Target, protein CEPU-1 from Trichonephila (possibly a single domain): MYCKKMEHALKRQQNFQVPFFAETASNLTVAEGRTATLPCVVENLGNYRLAWIHKDRHNLLTLHDQVITRNPRISIHHNNYRSWWLEIKDVKLEDSGHYMCQINTAPMISQTRHLEVVGNV

Starting minibinder, 80 residues: NSPKVPMQLYVKTEAKRKRLIEIYKELVAASKPGIVFEIKVKRLVEDGKPFSKVTITATGISQDEFNFFVFELVDRLLSQ

Computed backbone of the complex, before any changes:
């Protein structure tokens, strides 16, 4: 039995101010020399910030829409602060590893993907 | 107690470098006891443009806690 009271309660319980990842993380395999595209889809980002980290190398790659690393093959993109992707051009075998998309909530939330770069034969 | 964990980042201006060090000191002072922080700043030049490479390391902290520290540092730095 629906009523206006139930409808309002459901809307309030759907608090869209709290960020969450809209997709599960999947691993990627990319051939050496190609471009790797690592997605991170976030609902309700609001005023929170999103960062990419190469976990294995301990490198902060990007913070929000700014590239922090000096690796010229890396760029960051987004569509309306919801769909984000880290782009690594001309991938090298050494780019393999775990890449973490992290959001500065308290506590922080993160989503980690493994990138495997395979050699051309 | 965790191994030494590093994080590297770069800043393009002298003003940002000075502000980064100020924020770093504030965050270190607010951190729980038992964490040992170290900061190294190396001034470099590329194509005639100066920049600073900053390496922050810590012991006595988990990788996730350290990532939060660095995230807060850089977020404050960029937020003006």
């Amino acid at each position: 039995m629906y009523c206006k009271k139930m409808e309002h309660a459901l809307k309030r319980q759907q608090n869209f101010q709290v960020p969450f990842f809209a997709e599960t993380a999947s691993n990627l395999t990319v051939a050496e020399g190609r471009t790797a595209t690592l997605p991170c889809v976030v609902e309700n980002l609001g005023n929170y910030r999103l960062a990419w980290i190469h976990k294995d190398r301990h490198n902060l790659l990007t913070l929000h829409d700014q590239v922090i690393t000096r690796n010229p093959r890396i760029s960051i993109h987004h569509n309306n602060y919801r769909s984000w992707w880290l782009e690594i051009k001309d991938v090298k075998l050494e780019d393999s590893g775990h890449y973490m998309c992290q959001i500065n909530t308290a506590p922080m939330i993160s989503q980690t993907r493994h990138l495997e770069v395979v050699g051309n034969v | 107690n965790s191994p030494k964990v590093p994080m590297q980042l770069y800043v393009k201006t002298e003003a940002k470098r000075k502000r980064l060090i100020e924020i770093y000191k504030e965050l270190v002072a607010a951190s729980k006891p038992g964490i040992v922080f170290e900061i190294k700043v190396k001034r470099l030049v590329e194509d005639g443009k100066p920049f600073s490479k900053v390496t922050i390391t810590a012991t006595g902290i988990s990788q996730d806690e350290f990532n939060f520290f660095v995230f807060e540092l850089v977020d404050r730095l960029l937020s003006q």

The target site includes strand residues Arg49, Ala51, Ile53, His58, Asn59, Leu60, Leu63 and Gln102, and loop residues Gln66, Ile68, Arg70, Asn104 and Met108. The binder meets it mainly through its first strand and second helix. Every structure and outcome here is computed, and none is confirmed by experiment.

Swaps always change the binder, and the residues it touches are the target's. Each step modifies the current lead, initially the starting design.

## Step 1

Problem: Methionine 7 touches Asn59 and Leu60, and tyrosine 10 touches Arg70. Which way does predicted binding move with methionine 7 to histidine and tyrosine 10 to alanine?

Solution: Sharply downward, so both are dropped. No reliable bound structure emerges, and either swap could be responsible.

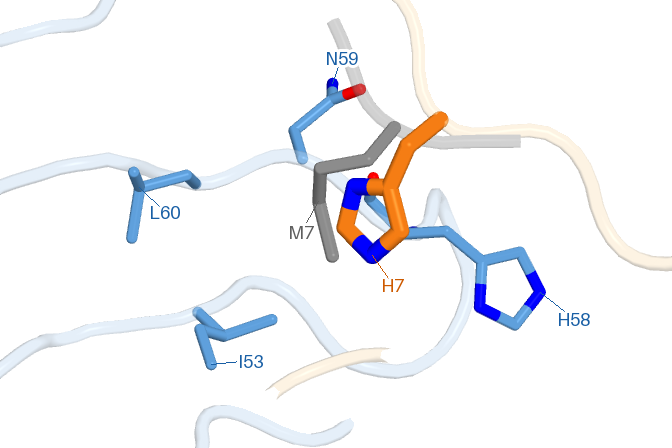
Methionine 7 to histidine near Asn59 and Leu60, with the old side chain gray, the new one orange and target residues blue. Dashes in these pictures mark polar contacts in a single prediction; a bond that most other predictions lack is treated as absent in the text.

## Step 2

Problem: Phenylalanine 68 touches Met108, and phenylalanine 71 spans Arg49, Leu50, Ala51, Leu63, Asn104 and Met108. Should phenylalanine 68 to valine with phenylalanine 71 to isoleucine bind worse?

Solution: No, it is predicted to bind better and becomes the current lead. Val68 keeps Met108, Ile71 rests on Ala51 and Leu63, and the binder's Asp64 and Val74 gain Met108 and Ile68, respectively. Smaller side chains may let the helix settle, though neither swap is tested alone.

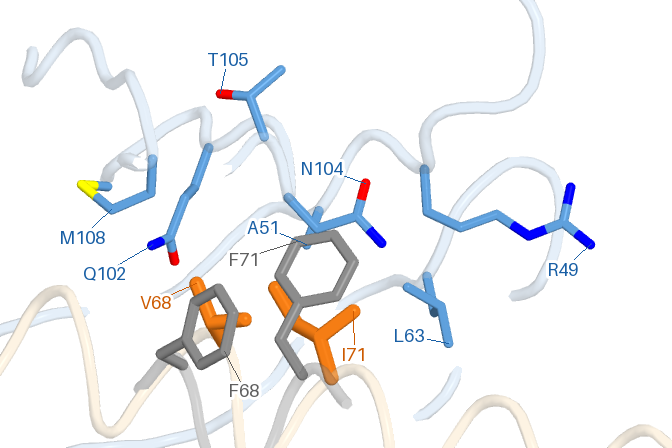
Phenylalanine 68 to valine and phenylalanine 71 to isoleucine, near Ala51, Leu63 and Met108.

## Step 3

Problem: Methionine 7 now touches Ile53, His58, Asn59 and Leu60, and leucine 78 touches Gln66. Do methionine 7 to arginine and leucine 78 to methionine make the binder less sticky?

Solution: Yes, far less sticky in the prediction, and both are discarded. The binder cannot be placed with confidence. A charge beside greasy Ile53 and Leu60 may be costly.

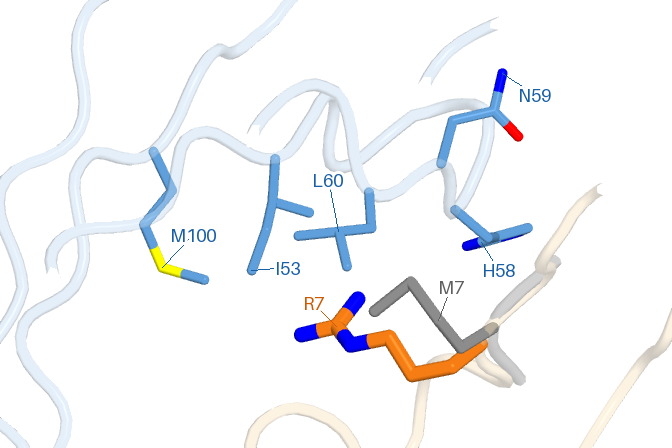
Methionine 7 to arginine, near Ile53, His58 and Leu60.

## Step 4

Problem: Methionine 7 has those same neighbors, while aspartate 75 forms a salt bridge with Arg49 and touches Leu63. How does computed binding shift with methionine 7 to arginine and aspartate 75 to glutamate?

Solution: Steeply downward, again without a trustworthy complex, so the current lead stays. All three variants replacing Met7 fare badly, which implicates that position without isolating it.

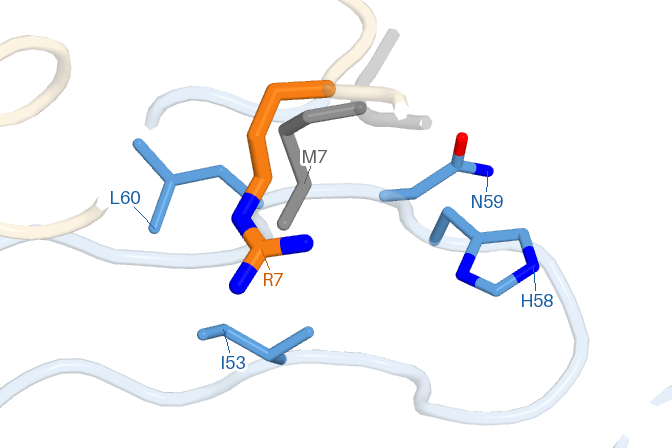
Methionine 7 to arginine, beside Ile53, Asn59 and Leu60.

## Step 5

Problem: Proline 6 lies against His58. Should proline 6 to methionine bind worse than the current lead?

Solution: No, better binding is predicted, and the swap is kept. Met6 still touches His58, and the binder's Ile71 gains Asn104, although some contacts elsewhere disappear. Replacing proline frees a backbone NH and may suit the strand better.

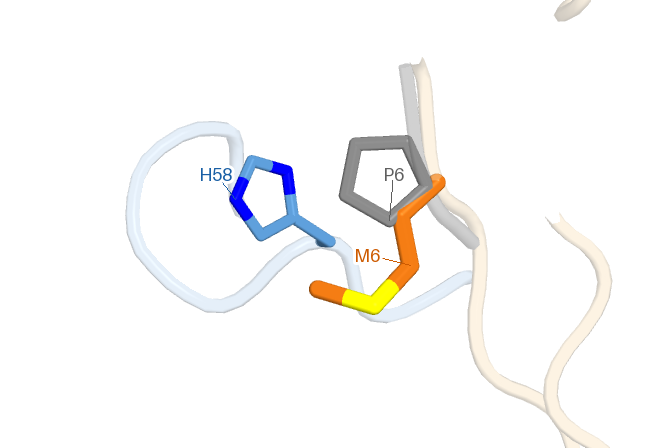
Proline 6 to methionine, beside His58.

## Step 6

Problem: Phenylalanine 51 touches Arg70, and isoleucine 71 touches Ala51, Leu63, Gln102 and Asn104. Do phenylalanine 51 to tyrosine and isoleucine 71 to tyrosine reduce stickiness?

Solution: Yes, the modelled binder is less sticky, and neither is kept. Tyr51 retains Arg70. Tyr71 gains Ile53, Met108 and a hydrogen bond to Gln102 but loses Asn104, so the ring may seat the helix differently.

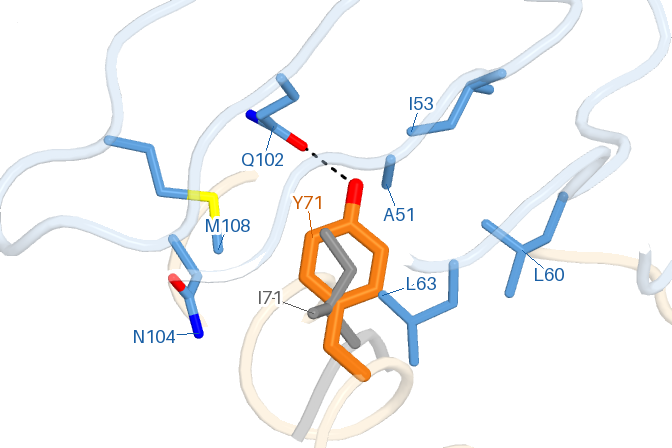
Isoleucine 71 to tyrosine, near Ala51, Leu63 and Gln102.

## Step 7

Problem: Isoleucine 71 has the same neighbors. Which way does isoleucine 71 to tyrosine alone move predicted binding?

Solution: Downward, so Ile71 stays. Tyrosine reaches Ile53, Leu60 and Met108 and hydrogen-bonds to Gln102, yet suffices to cause a loss. A bulky ring with a polar tip probably fits this largely nonpolar patch poorly.

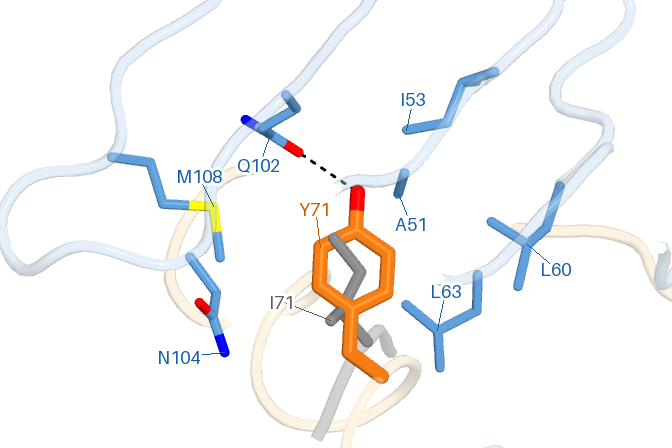
Isoleucine 71 to tyrosine, near Ile53, Leu60 and Gln102.

## Step 8

Problem: Serine 2 has no lasting target contact, while glutamine 8 forms backbone hydrogen bonds with His58 and Leu60. Should serine 2 to glycine with glutamine 8 to leucine bind worse?

Solution: No, it is expected to bind better, and both carry forward. Leu8 keeps the backbone bonds and adds packing on Asn59, and the binder's Asn67 regains Ile53. Gly2 makes no steady contact, so leucine is the likelier, though unproven, contributor.

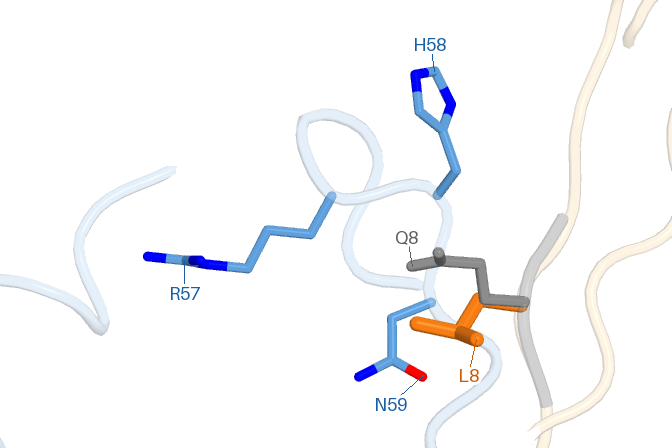
Glutamine 8 to leucine, near His58 and Asn59.

## Step 9

Problem: Valine 74 nestles against Leu60, Leu63 and Ile68. Does valine 74 to leucine make the binder less sticky?

Solution: Yes, much less sticky by prediction, so Val74 remains. Leu74 loses Leu63, and the binder's Asn67 loses Ile53. Both side chains are hydrophobic, suggesting that leucine's extra length or different branching is the trouble.

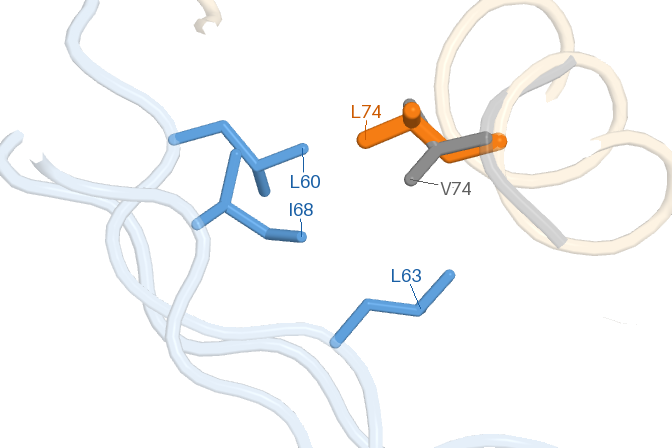
Valine 74 to leucine, among Leu60, Leu63 and Ile68.

## Step 10

Problem: Isoleucine 71 still touches Ala51, Leu63, Gln102 and Asn104. In the updated current lead, how does isoleucine 71 to tyrosine shift computed binding?

Solution: Far downward, and it is dropped. Tyr71 bonds to Gln102, but the binder's Asn67 loses packing on Ile53 and Gln102, and its Val74 loses Leu60. The ring seems to gain contacts at its neighbors' expense.

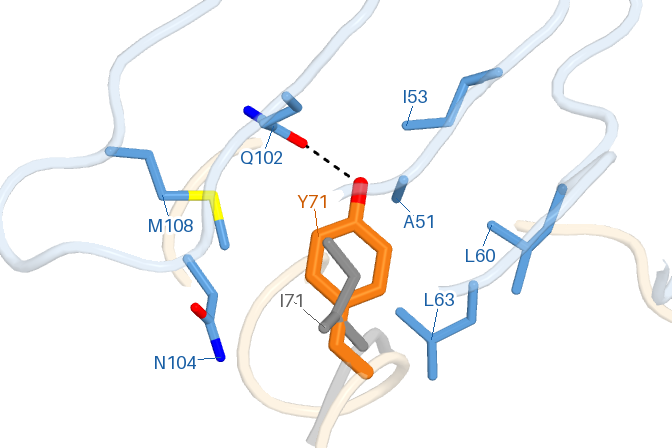
Isoleucine 71 to tyrosine, near Ile53, Leu60 and Gln102.

## Step 11

Problem: Aspartate 64 touches Met108, and isoleucine 71 sits as before. Should aspartate 64 to asparagine with isoleucine 71 to tyrosine bind worse?

Solution: Yes, far worse in the model, and both are set aside. Each new side chain hydrogen-bonds to Gln102, while the binder's Asp75 loses packing on Arg49. Added polar bonds apparently cannot offset the ring's fit.

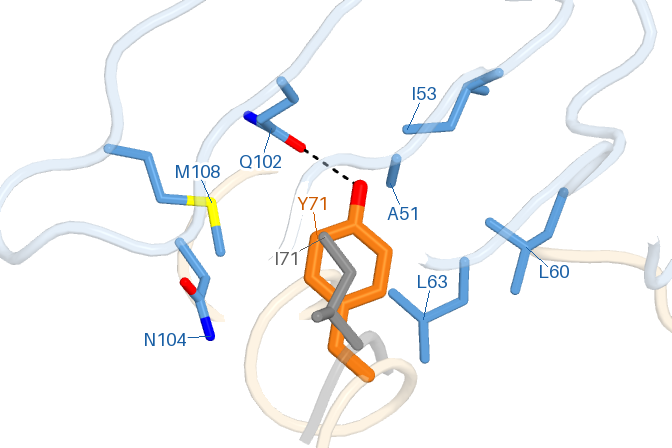
Isoleucine 71 to tyrosine, near Gln102 and Met108.

## Step 12

Problem: Phenylalanine 51 rests on Arg70, and isoleucine 71 on the Ala51 and Leu63 patch. Do phenylalanine 51 to tyrosine and isoleucine 71 to tyrosine make this current lead less sticky?

Solution: Yes, predicted stickiness falls greatly, and neither is retained. Tyr51 keeps Arg70, while the binder's Asn67 and Val74 lose the same contacts as in step 10. Tyr71 alone could account for the result.

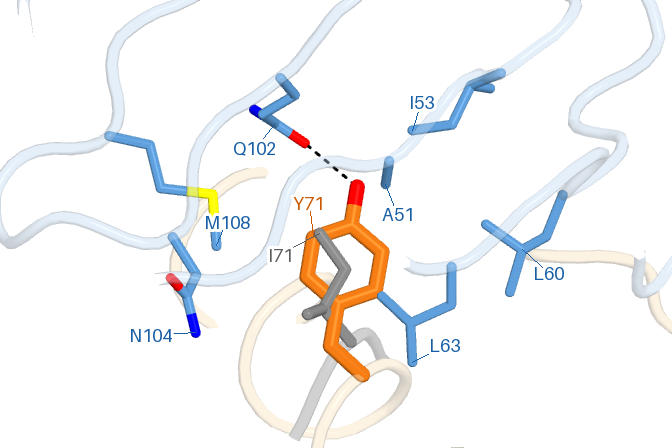
Isoleucine 71 to tyrosine, near Ala51, Ile53 and Leu63.

## Step 13

Problem: From those same contacts, which way do phenylalanine 51 to leucine and isoleucine 71 to valine move modelled binding?

Solution: Sharply downward, leaving the current lead unchanged. Leu51 still meets Arg70, but Val71 only grazes its neighbors. The binder also loses hydrogen bonds from Leu8 to Leu60 and from Asn67 to Gln102. Valine may underfill the patch, though Leu51 could share the blame.

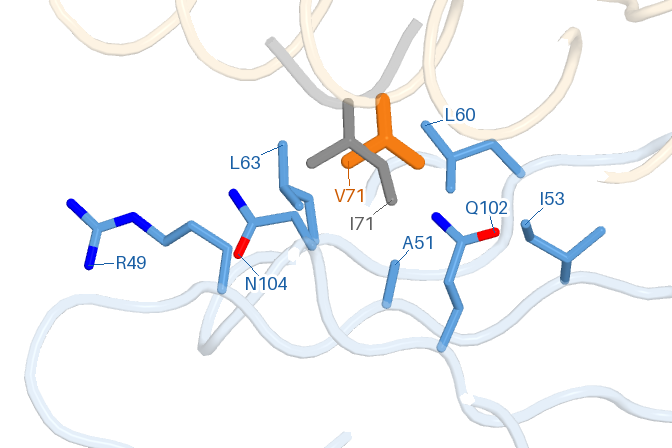
Isoleucine 71 to valine, near Ala51, Leu63 and Gln102.

## Step 14

Problem: Leucine 8 touches Asn59 and bonds through its backbone to His58 and Leu60, while valine 68 touches Met108. Should leucine 8 to glutamine with valine 68 to phenylalanine bind worse?

Solution: No, the prediction is about the same, and the current lead stays. Gln8 keeps the backbone bonds but loses Asn59, while Phe68 adds Asn104. A loss and a gain may cancel.

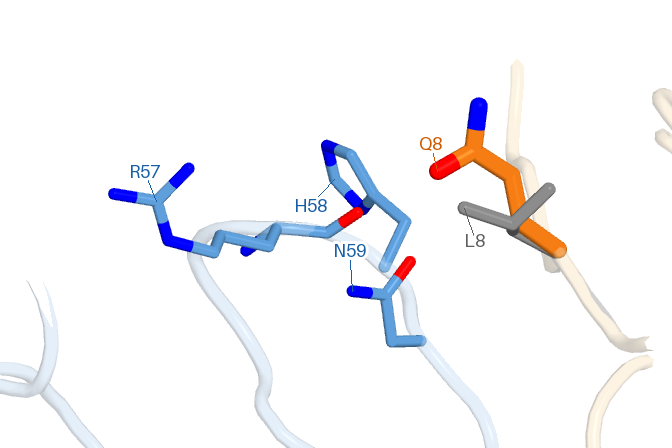
Leucine 8 to glutamine, near His58 and Asn59.

## Step 15

Problem: Phenylalanine 51 touches Arg70, and valine 68 touches Met108. Do phenylalanine 51 to tyrosine and valine 68 to phenylalanine reduce stickiness?

Solution: No, the binder is predicted to be stickier and becomes the current lead. Tyr51 stays on Arg70, and Phe68 covers Asn104 and Met108, although some nearby contacts fade. Broader coverage with Leu8 retained may help, but credit cannot be divided between the swaps.

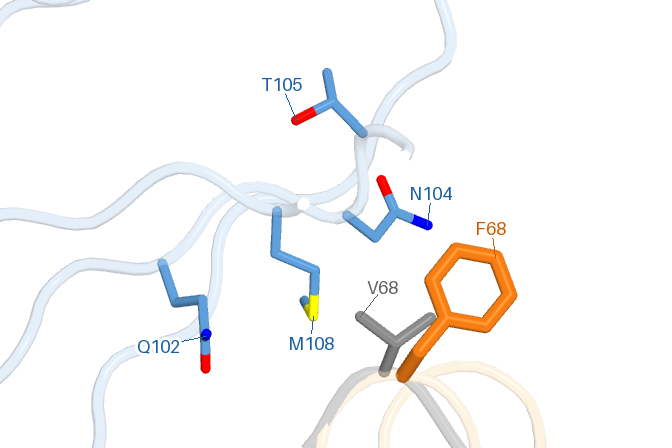
Valine 68 to phenylalanine, near Asn104 and Met108.

## Step 16

Problem: Aspartate 64 only brushes Gln102 and Met108, while isoleucine 71 touches Ala51, Leu63 and Asn104. How do aspartate 64 to asparagine and isoleucine 71 to tyrosine shift predicted binding?

Solution: Downward, so neither is kept. Both hydrogen-bond to Gln102, but the binder's Asn67 loses packing there and its Val74 loses Leu60, again suggesting crowding by the ring.

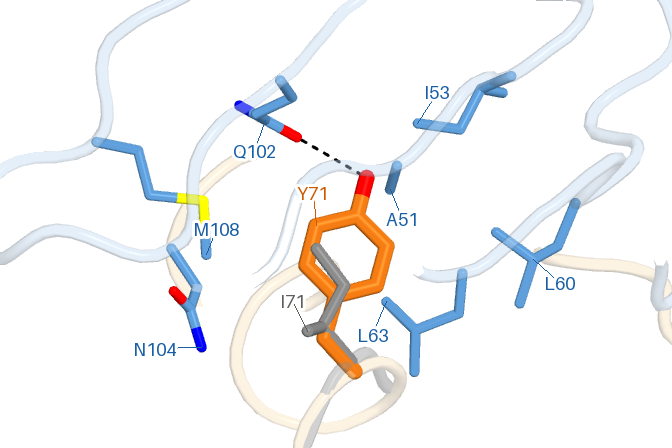
Isoleucine 71 to tyrosine, near Leu60, Leu63 and Gln102.

## What the target wants

The best design, from step 15, carries Gly2, Met6, Leu8, Tyr51 and Ile71. It is predicted to bind far better than the start, through a confidently modelled interface.

Final sequence: NGPKVMMLLYVKTEAKRKRLIEIYKELVAASKPGIVFEIKVKRLVEDGKPYSKVTITATGISQDEFNFFVIELVDRLLSQ

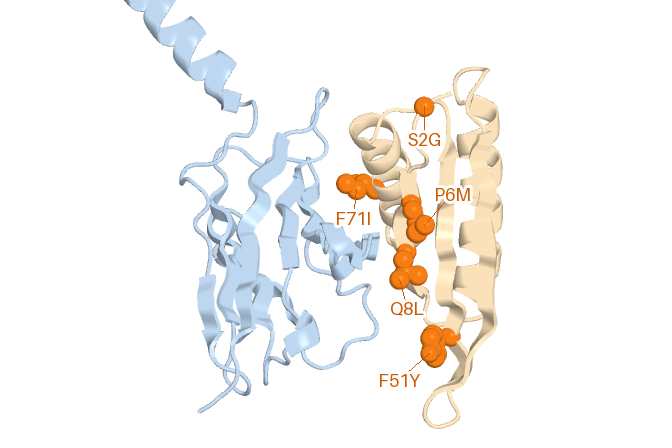
The final complex, with the target pale blue, the binder pale orange and side chains that differ from the start as orange spheres.

The predictions favor a nonpolar binder strand paired with the target's backbone at His58 and Leu60: Met6 on His58, Met7 on Ile53 and Leu60, and Leu8 on Asn59. The target's Arg70 is met by the binder's aromatic Tyr10 and Tyr51 and acidic Glu46, and its Arg49 by Asp75.

On the binder's helix, they favor exact size: isoleucine at 71 over Ala51 and Leu63, and valine at 74 against Leu60, Leu63 and Ile68. Phe68 can cover the target's Asn104 and Met108, while Asn67 hydrogen-bonds to its Gln102.

They disfavor proline at 6, tyrosine at 71 and leucine at 74 and, on evidence from paired swaps only, valine at 71 and histidine or arginine at 7. Here, a close fit appears to matter more than extra contacts or hydrogen bonds.